# Fitting a helical minibinder to MraZ

A protein surface that mixes greasy side chains with charged ones poses a chemical problem. Covering the nonpolar groups is favorable, but any polar group stripped of its water along the way needs a new partner. The site considered here, on the transcriptional regulator MraZ from Lactobacillaceae, was such a surface, with aromatic, aliphatic and acidic residues spread over helices, strands and loops.

Target sequence: MFMGTYQHTLDTKNRLIIPAKFRNQLGDAFVITRWMDHSLRAYTMSGWQDFSAKINALPETNAKARQFKRFVFGGALEVEFDKQGRVNLSQTLREYANIDKDVTVFGLGDDTFELWSAEKWQAYEEETAENFDDIADGLEDLGF

Starting minibinder, 64 residues: SIASLARVVYIQFRDVVKLIRDIGGDPSKKSPEEMVALMEQLMGPESVEEFREDFQEVMRERRQ

Every structure and outcome below was computed from a model of the complex, not measured. Each trial applied one or more swaps to the baseline, meaning the best design up to that point, and was compared with it. Swapped residues always belong to the binder.

## 1. Val48Asn

The predicted binding outlook for Val48Asn, in helix 3, was negative. Neither version could be placed reliably on the target, so contacts could not explain the difference. The baseline kept Val48.

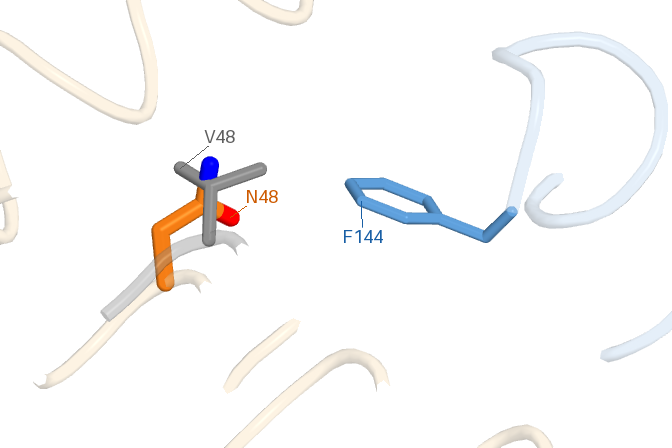
Val48Asn near target Phe144, with the old side chain in gray, the new one in orange and the target in blue. Throughout, dashed lines are the polar contacts of just the one model drawn; a bond that most other predictions lack is treated as absent in the text.

## 2. Glu50Arg

Glu50Arg, also in helix 3, was predicted to bind far more tightly than the baseline. The binder now took up a well-defined position, with Arg50 resting against target Met1 and hydrogen bonding to the backbone of target Gly109. Replacing a negative charge with a positive one plausibly suited this acid-rich site, though there was no trustworthy earlier arrangement for comparison. Arg50 was carried forward.

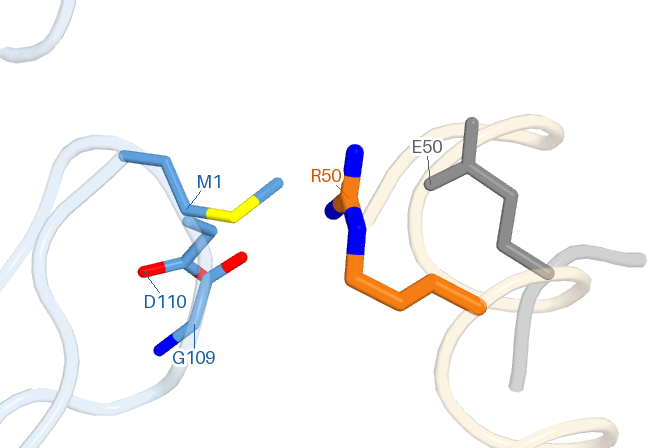
Glu50Arg with target Met1, Gly109 and Asp110.

## 3. Ser4His

When introduced into helix 1, Ser4His improved predicted binding. Serine had made no consistent contact, whereas histidine lay against target Met3, Gly4, Phe106 and Gly107 and hydrogen bonded to the Gly107 backbone. Glycines leave the main chain accessible, which may have suited a flat, polar ring. Elsewhere, binder Arg50 gained a salt bridge to target Asp110, while binder Gln12 and Arg14 lost hydrogen bonds. His4 joined the baseline.

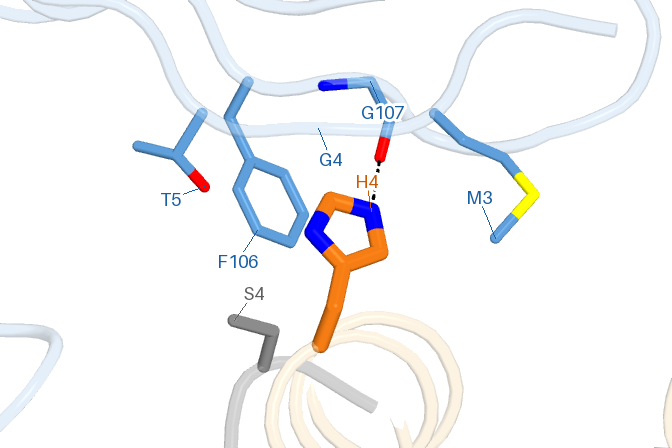
Ser4His with target Met3, Gly4, Thr5, Phe106 and Gly107.

## 4. Arg62Glu

With Arg62Glu applied to helix 3, the hold on the target was expected to weaken. Arginine had leaned on target Phe132 and formed a salt bridge with Asp133. Glutamate kept neither interaction, probably because it was shorter and carried the same charge as that aspartate. Arg62 stayed.

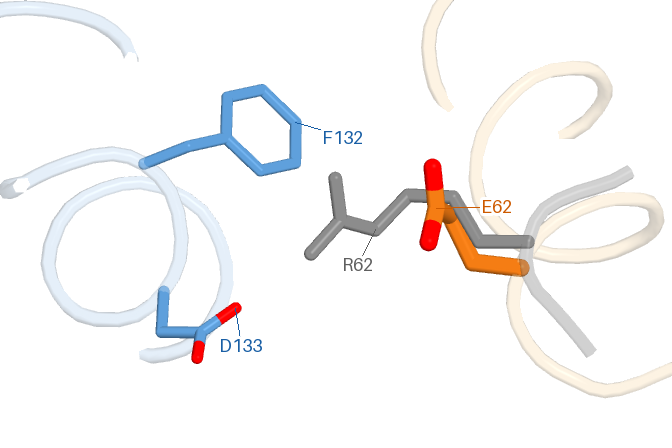
Arg62Glu with target Phe132 and Asp133.

## 5. Phe13Gln

The computed outlook for Phe13Gln, in helix 1, was strongly negative. The phenyl ring had nestled among target Ile135, Leu139 and Leu142, but glutamine reached only Ile135. A polar amide was presumably a poor cover for this aliphatic patch, and Phe13 was retained.

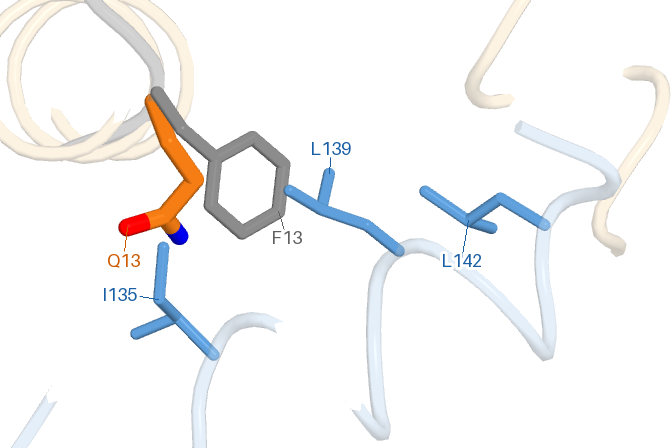
Phe13Gln with target Ile135, Leu139 and Leu142.

## 6. Arg7Gln

Arg7Gln, in helix 1, was modelled as tighter than the baseline. Arginine had touched target Phe106 and formed a salt bridge with Glu125. Glutamine gave up the bridge but still touched both residues, added target Trp121 and Thr128, and hydrogen bonded to the latter. The smaller, neutral side chain may have fitted this partly aromatic spot better, a reminder that a salt bridge is not always worth keeping. Gln7 was adopted.

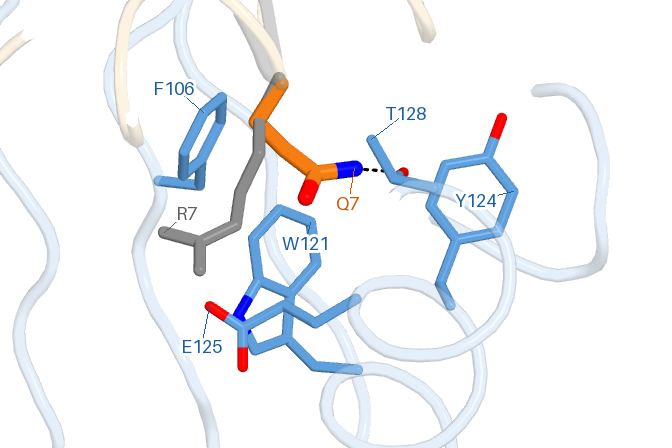
Arg7Gln with target Phe106, Trp121, Tyr124, Glu125 and Thr128.

## 7. Tyr10Thr

Placed in helix 1, Tyr10Thr had no clear effect on predicted binding. Tyrosine had stretched across target Tyr124, Glu127, Thr128, Asn131, Phe132 and Ile135, with a hydrogen bond to Glu127. Threonine retained only Thr128 and Ile135. Shifted hydrogen bonds from binder His4 and Gln7 may have compensated, or the ring may have contributed less than its footprint suggested. The baseline kept Tyr10.

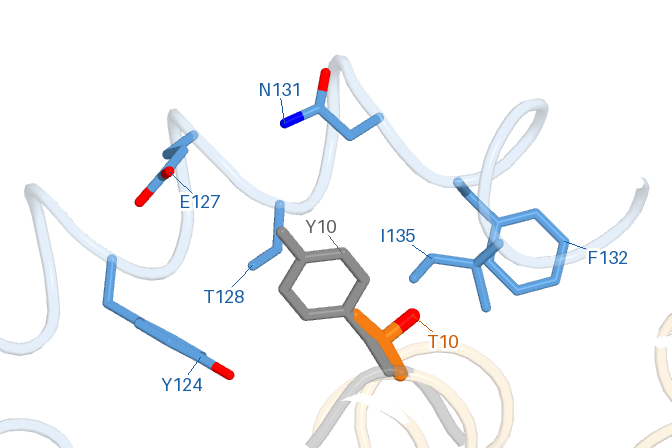
Tyr10Thr with target Tyr124, Glu127, Thr128, Asn131, Phe132 and Ile135.

## 8. Phe51Trp

When Phe51Trp was applied to helix 3, predicted binding weakened sharply. Both rings met target Leu139 and Phe144, so the differences lay nearby: binder Phe13 lost target Leu142, binder Val48 lost target Phe144, and binder Arg52 lost its hydrogen bond to the backbone of target Gly143. The bulkier indole may have pushed the target's C-terminal tail away from these partners. The swap was dropped.

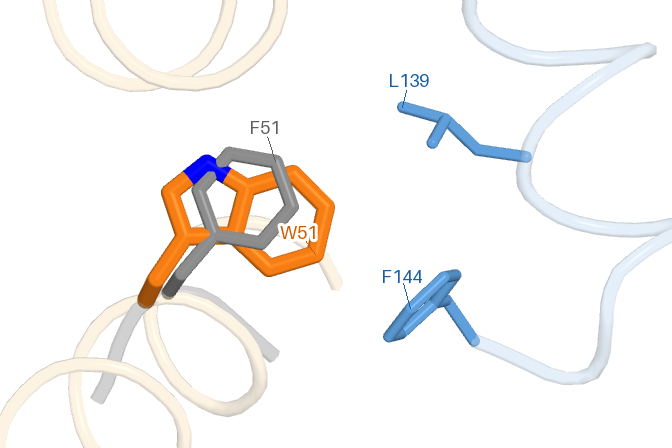
Phe51Trp with target Leu139 and Phe144.

## 9. Phe51Leu

For Phe51Leu, at the same position, the predicted outlook was positive. Leucine kept target Phe144 and let go of Leu139. Meanwhile, binder Phe13 gained target Gly138, and binder Arg14 hydrogen bonded to target Tyr124. Leucine thus ranked above phenylalanine, with tryptophan far below, suggesting a nonpolar space with limited room. Leu51 entered the baseline.

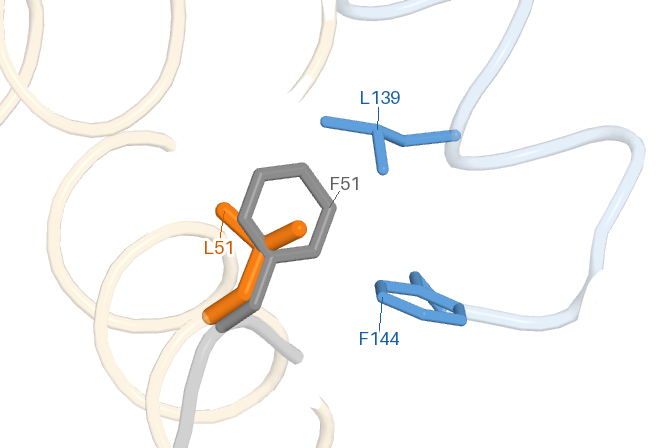
Phe51Leu with target Leu139 and Phe144.

## 10. Gln7Leu

Gln7Leu was practically indistinguishable from the baseline in predicted affinity. In this baseline, glutamine touched target Phe106 and hydrogen bonded to Glu125. Leucine lacked that bond but fitted against target Phe106, Trp121, Glu125 and Thr128. Taken with the arginine result, this suggested that moderate size or neutrality mattered more here than any particular hydrogen bond. Gln7 remained.

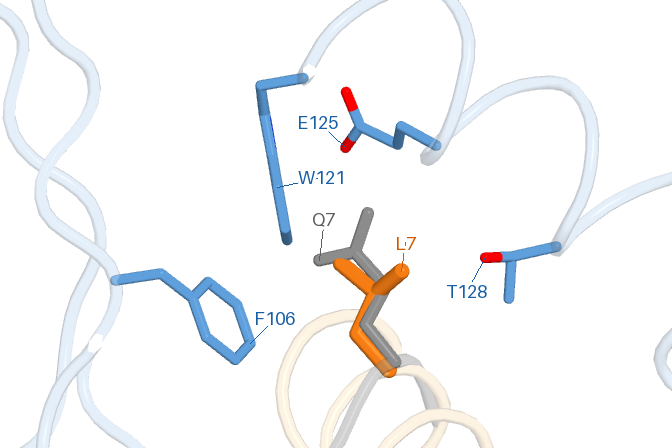
Gln7Leu with target Phe106, Trp121, Glu125 and Thr128.

## 11. Val8Leu

Introducing Val8Leu into helix 1 impaired modelled binding. Both side chains sat against target Phe106 and Leu108. With leucine, however, binder His4 lost target Gly107, binder Ile11 lost target Leu108, and binder Gln7 lost its hydrogen bond to target Glu125. The longer side chain may have propped the helix away from the surface. Val8 was kept.

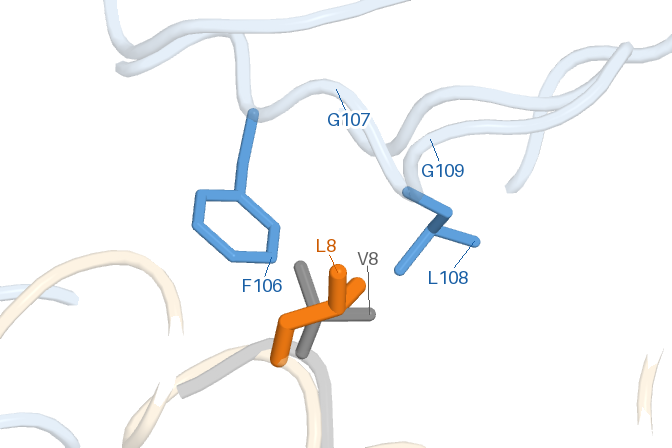
Val8Leu with target Phe106, Gly107, Leu108 and Gly109.

## 12. Asp54Asn

With Asp54Asn in helix 3, binding was expected to persist essentially unchanged. Neither residue engaged the target consistently, which probably explained why removing the charge mattered so little. Binder Arg14 lost its hydrogen bond to target Tyr124 at no evident cost. Asp54 stayed.

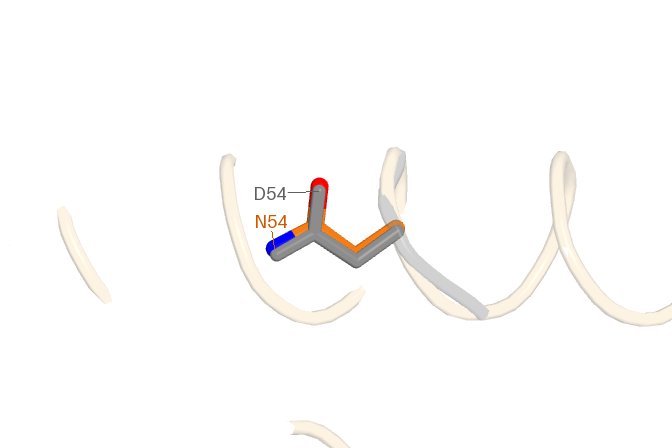
Asp54Asn, with no target residue near enough to be shown.

## 13. Met39Val

The binding forecast for Met39Val, in helix 2, was strongly negative. Methionine had reached target Phe144, while the short, branched valine found no lasting partner. Binder Phe13 also lost target Leu142, and binder Tyr10 lost target Asn131 and Phe132. Methionine's length and flexibility probably helped seat the target's tail, and Met39 was retained.

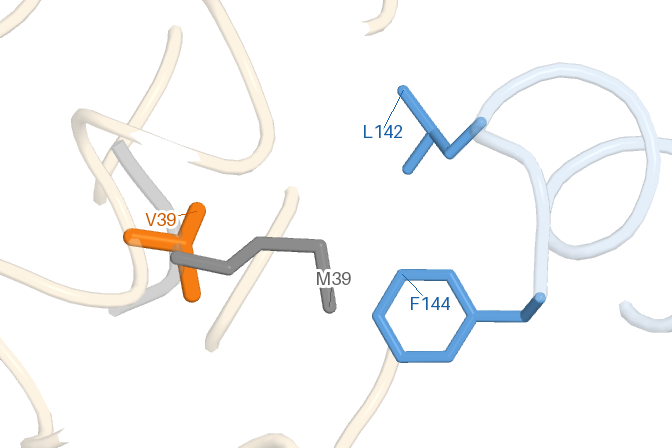
Met39Val with target Leu142 and Phe144.

## 14. Ile11Thr and Gly24Tyr

Ile11Thr and Gly24Tyr, made together in helix 1, gave a design predicted to bind more tightly than the baseline. Isoleucine had contacted target Phe106, Leu108, Trp121 and Tyr124. Threonine kept Phe106 and Leu108 and hydrogen bonded to Tyr124, as its pairing of a methyl and a hydroxyl allows. Binder Gly24 had no regular partner, and the new tyrosine only grazed target Leu58, Pro59 and Asn62. Neither swap was tested alone, so the gain could not be assigned to either. Both were carried forward.

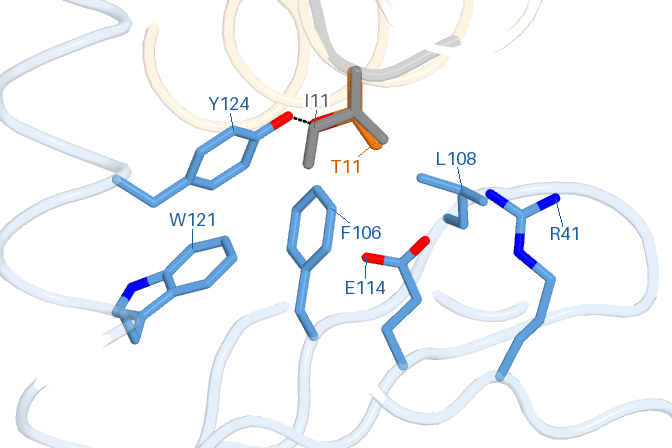
Ile11Thr with target Arg41, Phe106, Leu108, Glu114, Trp121 and Tyr124.

## 15. His4Glu and Ala6Glu

Introduced together into helix 1, His4Glu and Ala6Glu left predicted binding about the same. Histidine had covered target Met3, Gly4, Phe106 and Gly107, with hydrogen bonds to Gly4, Thr5 and Gly107, whereas glutamate merely brushed Gly4 and Thr5. Binder position 6 touched target Phe132 either way. Given histidine's earlier benefit, the contacts did not explain this tie, and one swap may have masked the other. Neither was kept.

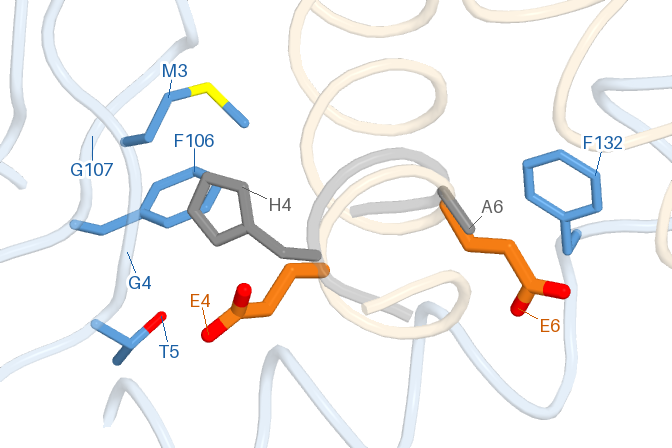
His4Glu and Ala6Glu with target Met3, Gly4, Thr5, Phe106, Gly107 and Phe132.

## 16. Leu19Met

When Leu19Met was applied to helix 1, modelled binding held steady. Both side chains lay against target Met36 and Phe68, suggesting that this patch accepted either nonpolar shape. Nearby, binder Ile23 exchanged target Lys64 for Phe68, and binder Lys18 lost target Met36. Leu19 remained.

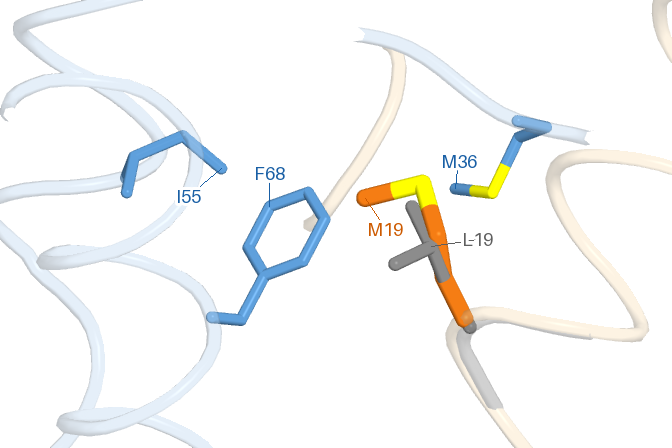
Leu19Met with target Met36, Ile55 and Phe68.

## 17. Asp22Phe

The predicted outlook for Asp22Phe, in helix 1, was neutral. Aspartate had only skimmed target Lys64, while phenylalanine settled against Lys64 and Gln67. Covering these flexible, polar residues probably offered little reward, and binder Gln12 and Ile23 lost contacts of their own. The baseline kept Asp22.

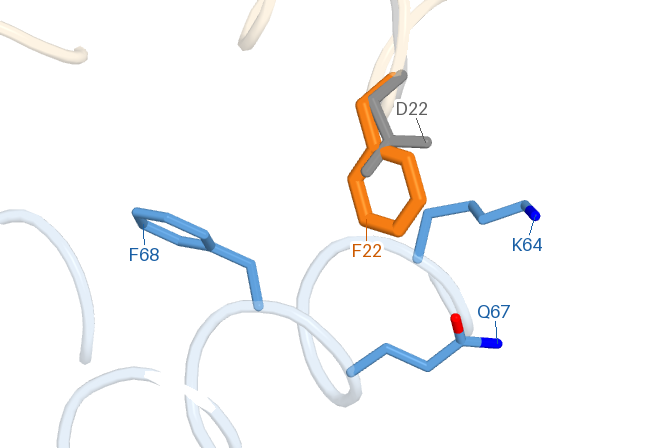
Asp22Phe with target Lys64, Gln67 and Phe68.

## 18. Val9Thr and Lys18Tyr

Val9Thr and Lys18Tyr, both in helix 1, came out about level with the baseline in computed affinity. Threonine, close to valine in shape, preserved the contact with target Phe132. Tyrosine kept lysine's contact with target Met36 but lost its salt bridge to Asp37. A new bridge between binder Asp22 and target Lys64 may have offset this, although the swaps' separate effects were unknown. Neither was adopted.

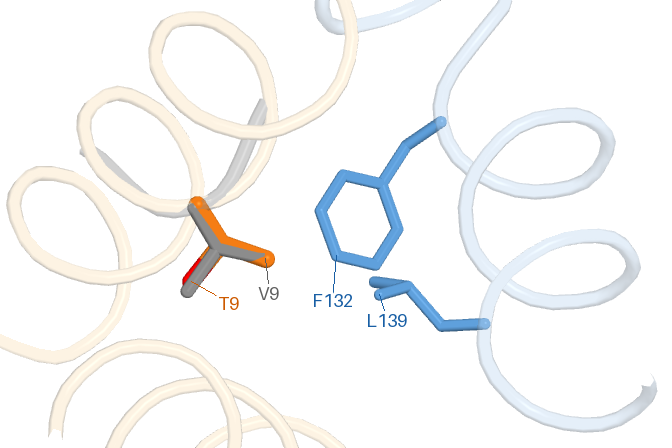
Val9Thr with target Phe132 and Leu139.

## The best design and what MraZ asked of it

The top-ranked variant combined Ser4His, Arg7Gln, Ile11Thr, Gly24Tyr, Glu50Arg and Phe51Leu. It was predicted to bind far better than the start, and its interface was modelled with confidence.

Final sequence: SIAHLAQVVYTQFRDVVKLIRDIYGDPSKKSPEEMVALMEQLMGPESVERLREDFQEVMRERRQ

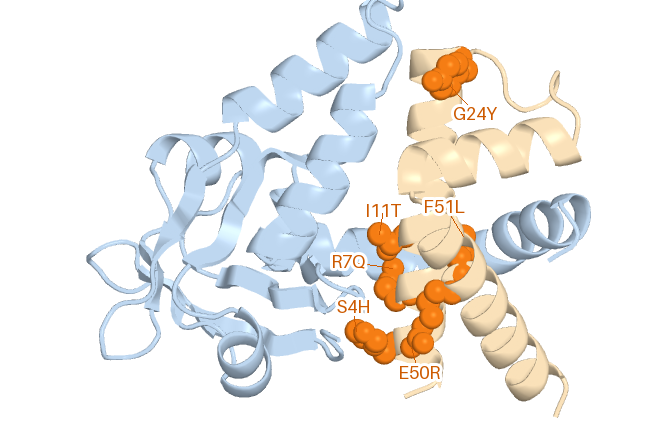
The whole final complex, with the target in pale blue, the binder in pale orange and side chains that differ from the start as orange spheres.

The predictions favored closely fitted nonpolar side chains around the target's C-terminal Ile135, Leu139, Leu142 and Phe144. On the binder, that meant a phenyl ring at 13, methionine's reach at 39 and leucine rather than an aromatic at 51. Facing target Phe106 and Leu108, they favored a compact valine at binder position 8 and a medium-sized, neutral residue at 7. Histidine outranked serine at 4, although a paired swap removed it without clear cost, and binder Thr11 and Tyr24 were supported only as a pair.

Charge preferences depended on location. Arginine outranked glutamate at binder position 62, beside target Asp133, and by a wide margin at 50, even though Arg50 was not among the final model's contacts. Binder positions 6, 9, 10, 18, 19, 22 and 54 tolerated the replacements tried, some only as part of a pair. What the predictions disfavored was glutamate at 50 or 62, a polar amide at 13 or, less certainly, at 48, a shortened side chain at 39, and extra bulk at 8 or 51.